Side-chain swaps in a minibinder against a cyanovirin-N domain-containing protein

The surface covered by the binder combines helix, strand and loop, and is rich in aromatic and small polar side chains. It belongs to a cyanovirin-N domain-containing protein from the Hypoxylaceae, which the 77-residue minibinder meets mainly through its own helices 2 and 4. All structures and binding changes described here are computed, not measured in the laboratory.

Target sequence: MKSLTNIFVATLGVTNGLANAQGLVTNCTWQTGFMSGSFLGMYCNNNNWAEYSYDWTWLDTNLCLTNYGGKLYPYVSGSYWSTCGNCAVRGSNVNYMLTCDCLNADGHFASSNYDLNRVVWNHDGILGCFNHIGNKTEKGPF

Starting binder: DEDLEELSESLKEIFDEVLEEFLEKYKDSKEPITMPDIQNFLQDDFSDVVDSLTPEEYFLFEKAMFKVTKEKRKENQ

Computed backbone of the complex, before any changes:
Amino acid sequence: MKSLTNIFVATLGVTNGLANAQGLVTNCTWQTGFMSGSFLGMYCNNNNWAEYSYDWTWLDTNLCLTNYGGKLYPYVSGSYWSTCGNCAVRGSNVNYMLTCDCLNADGHFASSNYDLNRVVWNHDGILGCFNHIGNKTEKGPF
Amino acid sequence: DEDLEELSESLKEIFDEVLEEFLEKYKDSKEPITMPDIQNFLQDDFSDVVDSLTPEEYFLFEKAMFKVTKEKRKENQ
């Protein structure tokens, strides 16, 4: 009997191909995070606790979410920004909430939120989602 | 330039208070301090301070706390 099904909740979330990939709030300074257009930026570390370093990273969140009937929904290259507006982010040690007003099927804007920590990962100081990898810079905006 | 010094002076006073409390909380810990330890501490015990900081100010706080804590724990080895 191979009890490798100890995946009670642990193996969901990110692609299995990234050994150090984790949800963004664990190993990024999410307090430095902000949106510039559809791009989410923040300082993230490379998970080297002895030689921790910060690198600024940008991820186009259009690659991560769609607007499904007025609700933010994780979907590769879903381009939610074209039909959502008034977006803001608010983080904590356990989630990173994106809130927008999104156009629904009836042609009205509805408030919707989604926890970006469920779809955006960090690998070696680079934010990503699904099979999309963001950009890392040596210098942040600060 | 005087605006930057005012911000630094105010930030420095707050930093010293926050740092002192952090070091006291972890004074008996034998494990290395991690970035999540600092982030959790700031969010749990000094959320009012964190909420008042710009992203850049928070970055400076967190970076400074990590650096100082790492240096002090090396010296106490």

Each variant is built on, and compared with, the best design so far, called the incumbent. Swapped residues always belong to the binder.

(1) Gln43 to Glu and Asp44 to Pro, in helix 2, together leave predicted binding about level. Gln43 lies against target Trp30 and Asn93, whereas Glu keeps only Asn93. Position 44 has no lasting target contact either way. The starting design remains the incumbent.

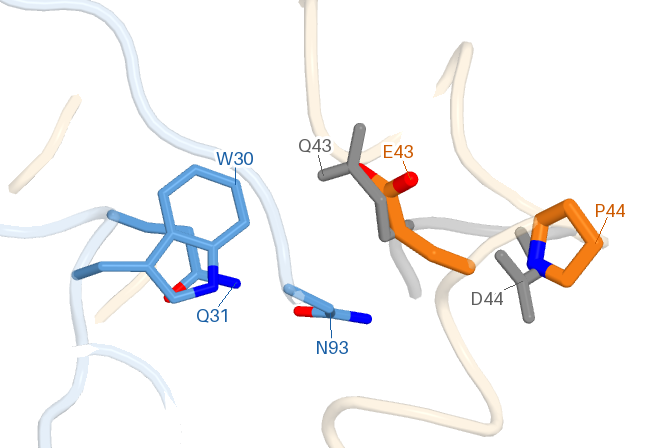
Gln43 to Glu and Asp44 to Pro near target Trp30, Gln31 and Asn93, with old side chains gray, new ones orange and target residues blue. Only one of the repeated predictions is pictured each time, with dashes for its possible hydrogen bonds; some don't hold up in repeat predictions, and the text doesn't count them.

(2) From what the model says, Lys70 to Arg, in helix 4, likely enhances binding greatly. Both side chains hydrogen-bond to the backbone of target Ala50, but Arg also rests against Tyr52. Its flat guanidinium group suits an aromatic neighbour, which may explain the gain. This variant becomes the incumbent.

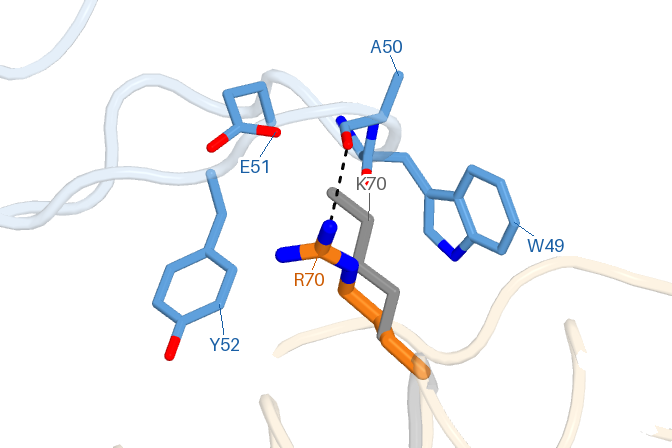
Lys70 to Arg near target Trp49, Ala50 and Tyr52, with the old binder laid onto the new pose.

(3) In silico, Glu56 to Asp, in helix 4, should lower affinity sharply. Glu56 leans on target Phe142; with Asp, the binder cannot be placed reliably. The charge is unchanged, so shorter reach is a plausible cause. Glu stays.

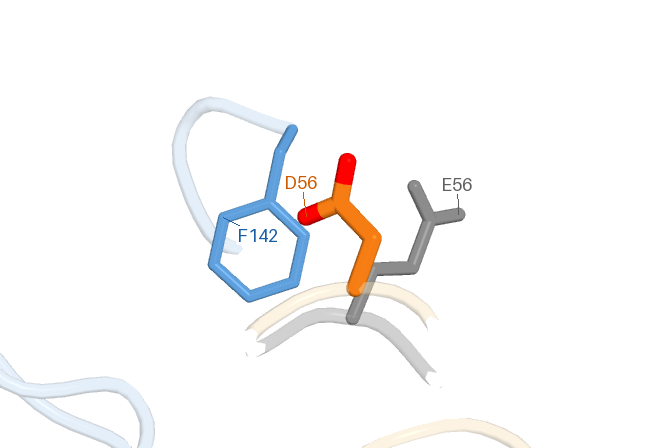
Glu56 to Asp beside target Phe142.

(4) With Gln39 to Asn, in helix 2, predicted binding worsens greatly. Gln39 hydrogen-bonds to the backbone of target Cys28 and, through its own backbone, to Asn93. Asn loses both bonds and only grazes Asn93. The same amide on a shorter stem apparently cannot reach Cys28, and the swap is dropped.

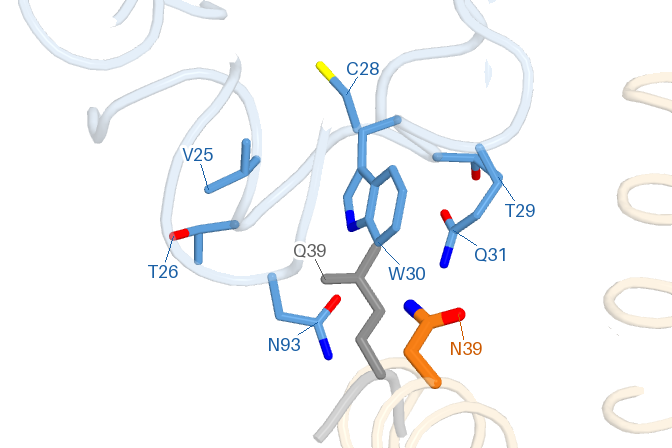
Gln39 to Asn among target Thr26, Cys28 and Asn93.

(5) The model suggests that Glu62 to Arg, in helix 4, strongly diminishes binding. Glu62 touches target Thr29 and hydrogen-bonds to it and to Tyr54. The Arg variant yields no dependable complex, perhaps because a longer, positive donor replaces a carboxylate suited to those hydroxyls. The incumbent stands.

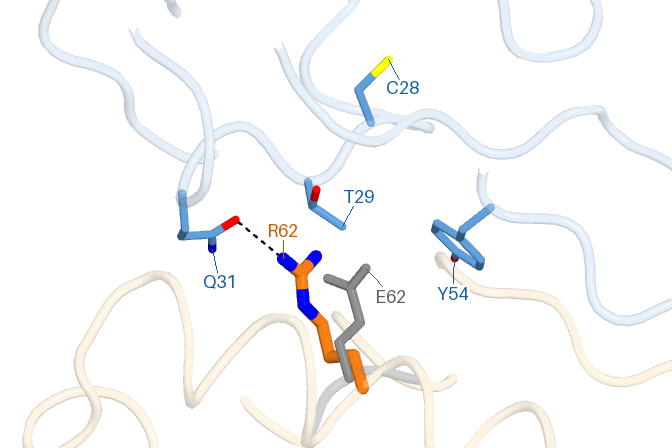
Glu62 to Arg near target Thr29 and Tyr54.

(6) Pro55 to Ala, in helix 4, is expected to lower affinity. Pro55 only brushes target Gln31, Thr32 and Phe142, while Ala settles against Phe142. These contacts do not explain the loss; proline's rigidity may help shape the helix. Pro is retained.

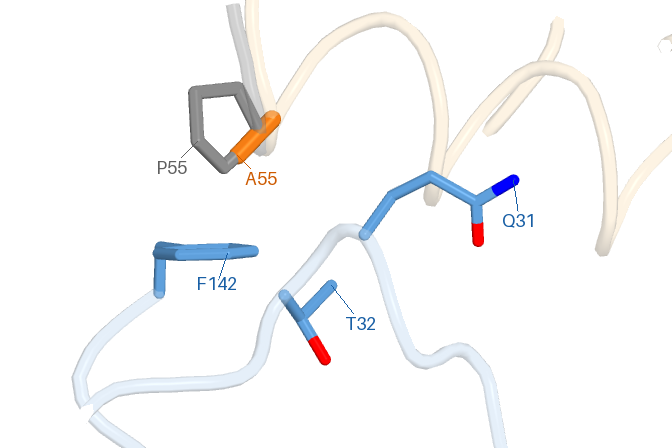
Pro55 to Ala near target Gln31, Thr32 and Phe142.

(7) For Phe66 to Tyr, in helix 4, with Gln77 to Glu, at the C-terminus, predicted binding worsens. Tyr66 keeps Phe's contact with target Tyr52 and adds Trp49, while position 77 has no steady partner before or after. The contacts offer no explanation, and neither swap can be blamed alone. Both are discarded.

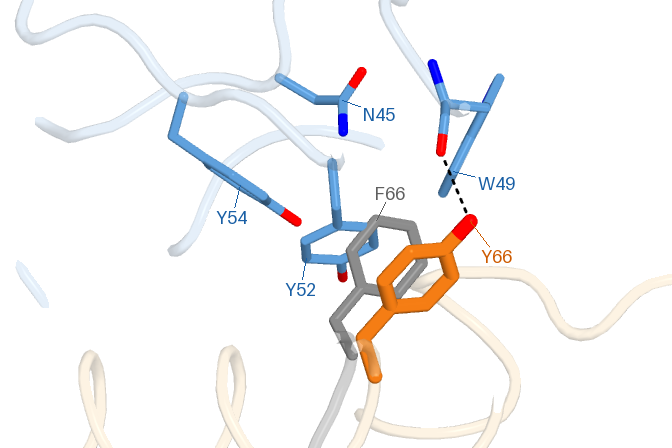
Phe66 to Tyr near target Trp49, Tyr52 and Tyr54.

(8) According to the model, Pro36 to Tyr and Gln39 to Val, in helix 2, likely diminish binding greatly. Tyr36 meets target Thr26 as Pro does. Val39, short and nonpolar, loses the bonds to Cys28 and Asn93. That echoes Asn39, although Tyr36 may also contribute. Neither swap is kept.

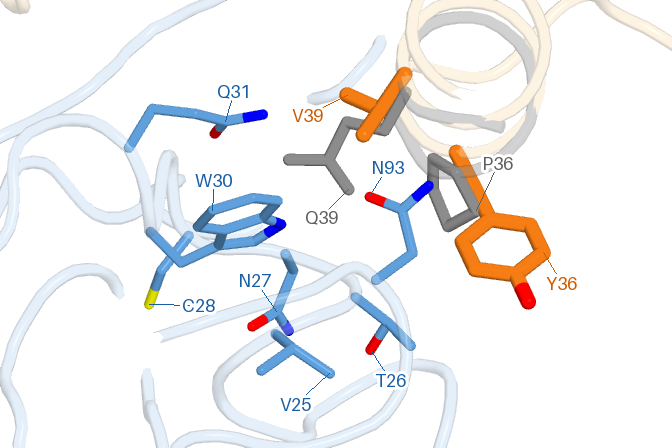
Pro36 to Tyr and Gln39 to Val near target Thr26, Cys28 and Asn93.

(9) In silico, Asn40 to His, in helix 2, with Gln77 to Leu, should lower affinity. His40 touches target Asn93 without Asn's hydrogen bond, and the backbone bond from binder Gln39 to Asn93 also disappears. Position 77 again has no lasting contact. The bulkier ring may unsettle this spot, though its effect is not isolated. The incumbent is unchanged.

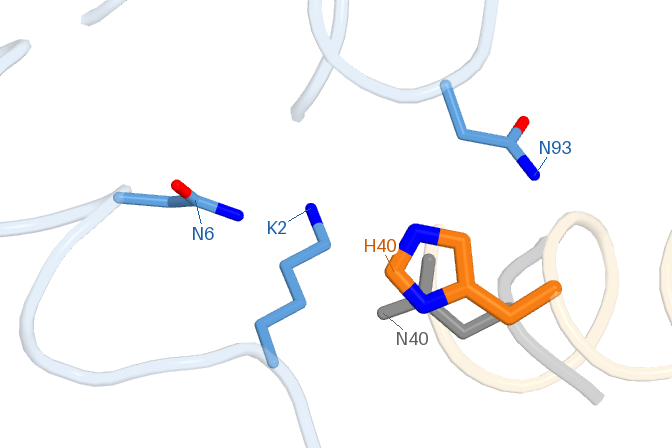
Asn40 to His near target Lys2, Asn6 and Asn93.

(10) With Phe59 to Tyr, in helix 4, predicted binding falls steeply. Phe59 nestles among target Thr29, Thr32, Tyr43, Tyr54 and Phe142. Tyr keeps only the tyrosines and hydrogen-bonds to the Tyr54 backbone, while binder Gln39 and Asn40 lose their bonds to Asn93. The added hydroxyl seems to shift a closely fitted ring. Phe stays.

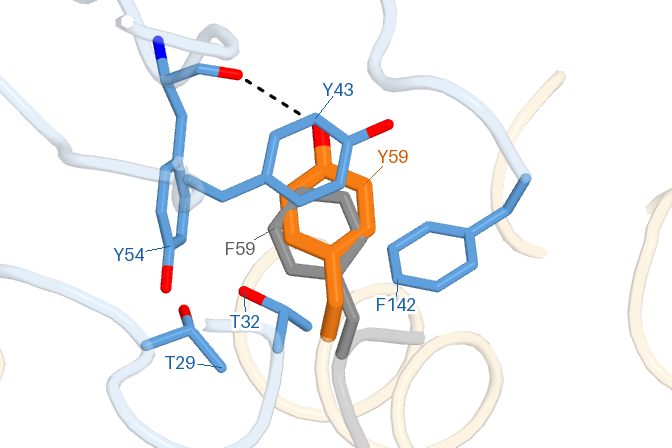
Phe59 to Tyr among target Thr29, Thr32, Tyr43, Tyr54 and Phe142.

(11) From what the model says, Phe59 to Ala likely weakens binding severely. The ring's contacts give way to a complex too uncertain to describe. A methyl group presumably leaves this pocket underfilled, so, with the Tyr result, the site appears to need a close match in size and shape. The swap is dropped.

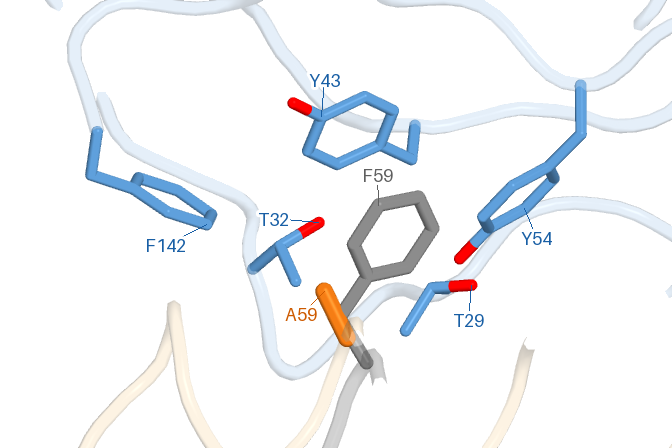
Phe59 to Ala among target Thr29, Thr32, Tyr43, Tyr54 and Phe142.

(12) In silico, Glu56 to Tyr and Phe66 to Leu, both in helix 4, should raise affinity. Tyr56 keeps target Phe142 and adds Tyr43, although binder Phe59 loses Phe142. Leu66 keeps Tyr52 and adds Asn45 and Tyr54. Broader packing against the target's rings may be responsible, but the credit cannot be divided. Both swaps enter the incumbent.

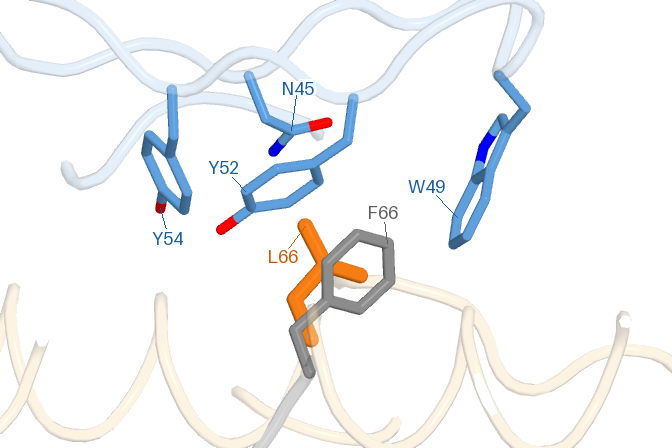
Phe66 to Leu near target Asn45, Tyr52 and Tyr54.

(13) With Gln39 to Lys, predicted binding improves. In the incumbent, Gln39 hydrogen-bonds to the backbones of target Val25 and Cys28. Lys gives up Val25, keeps Cys28, lies along Thr26 and restores the backbone bond to Asn93. A long, flexible donor seems able to reach Cys28 while packing on the way. Lys39 is carried forward.

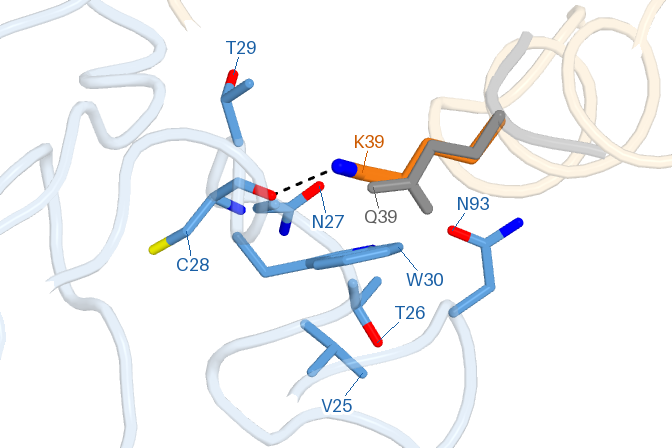
Gln39 to Lys near target Val25, Thr26, Cys28 and Asn93.

(14) The model indicates that Met35 to Val, in helix 2, has little effect on binding. Met35 touches target Asn27 and Tyr54; Val keeps Asn27 and trades Tyr54 for Asn45. A smaller hydrophobic residue appears adequate here, but brings no clear advantage, so Met remains.

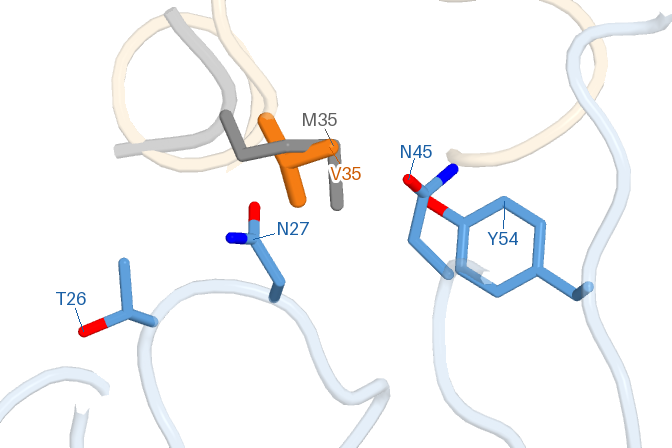
Met35 to Val near target Asn27, Asn45 and Tyr54.

(15) Asn40 to Ala is expected to leave affinity much as it is. The hydrogen bond to target Asn93 dwindles to a faint touch, so that bond seems dispensable. Its loss is therefore unlikely to explain the earlier His variant on its own. The incumbent keeps Asn.

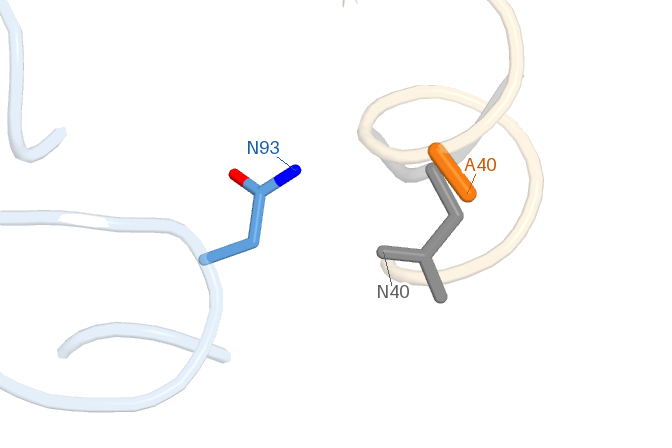
Asn40 to Ala beside target Asn93.

(16) With Lys39 to His, predicted binding worsens greatly. His hydrogen-bonds to the backbone of target Val25 and touches Asn93, but loses Thr26 and the bonds to Cys28 and Asn93. A new salt bridge from binder Glu6 to target Lys139 does not compensate. Like Asn and Val, His misses Cys28, which suggests that this bond matters. Lys stays.

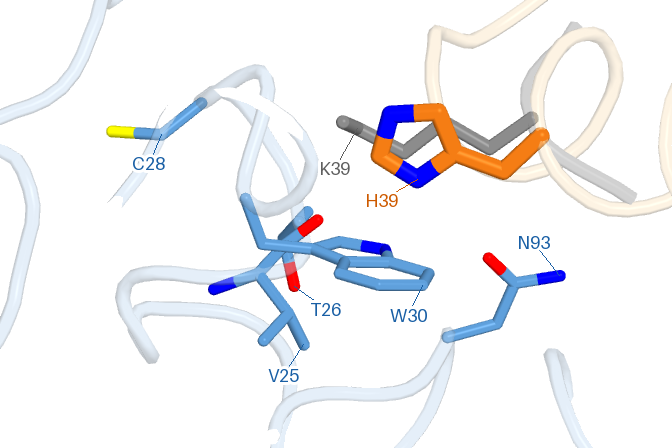
Lys39 to His near target Val25, Thr26, Cys28 and Asn93, with the old binder laid onto the new pose.

(17) From what the model says, Tyr58 to Arg, in helix 4, likely diminishes binding greatly. Tyr58 covers target Thr29 and Gln31, whereas the Arg variant finds no trustworthy placement. A flexible, charged chain may be a poor substitute for a ring on this uncharged patch. Tyr is retained.

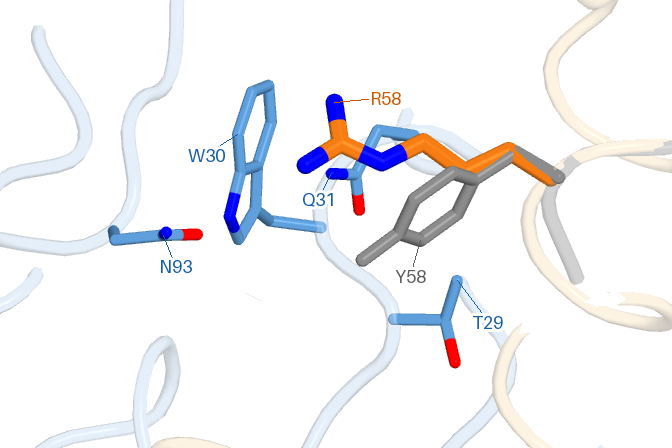
Tyr58 to Arg near target Thr29 and Gln31, with the variant laid onto the earlier design's pose.

The best design overall is variant 13, carrying Gln39 to Lys, Glu56 to Tyr, Phe66 to Leu and Lys70 to Arg. Its interface is modelled confidently, and its predicted binding is far better than that of the starting design.

Final binder: DEDLEELSESLKEIFDEVLEEFLEKYKDSKEPITMPDIKNFLQDDFSDVVDSLTPYEYFLFEKAMLKVTREKRKENQ

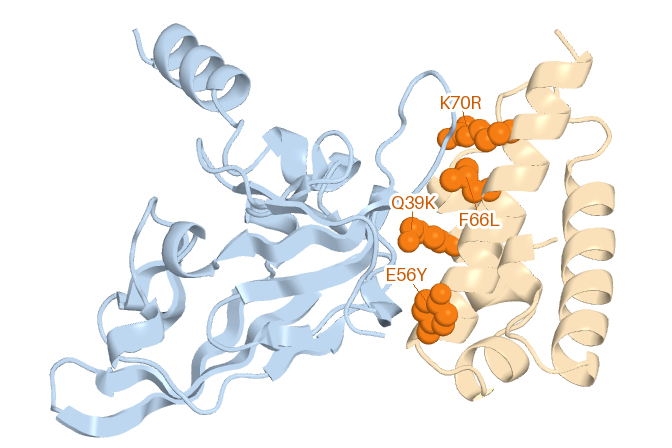
The whole final complex, with the target pale blue, the binder pale orange and side chains that differ from the start as orange spheres.

For this target, the predictions favor a helix 4 that places Phe59 among target Thr29, Thr32, Tyr43 and Tyr54, Tyr58 over Thr29 and Gln31, and the Glu62 carboxylate at Thr29 and Tyr54. They also favor Pro55, Arg70 against target Tyr52, and Tyr56 with Leu66, tested only as a pair, against the target's aromatic rings. On helix 2, they favor a long hydrogen-bond donor at position 39, Lys ahead of Gln, reaching the target Cys28 backbone. Binder positions 35 and 40 tolerate smaller residues, and 43 and 44 accept the pair tried.

The predictions argue against shorter side chains at binder position 39, Asp at 56, Ala at 55, Arg at 58 or 62, and either removing or hydroxylating the ring at 59. His40 and Tyr66 are doubtful, each having been tried only alongside a swap at position 77.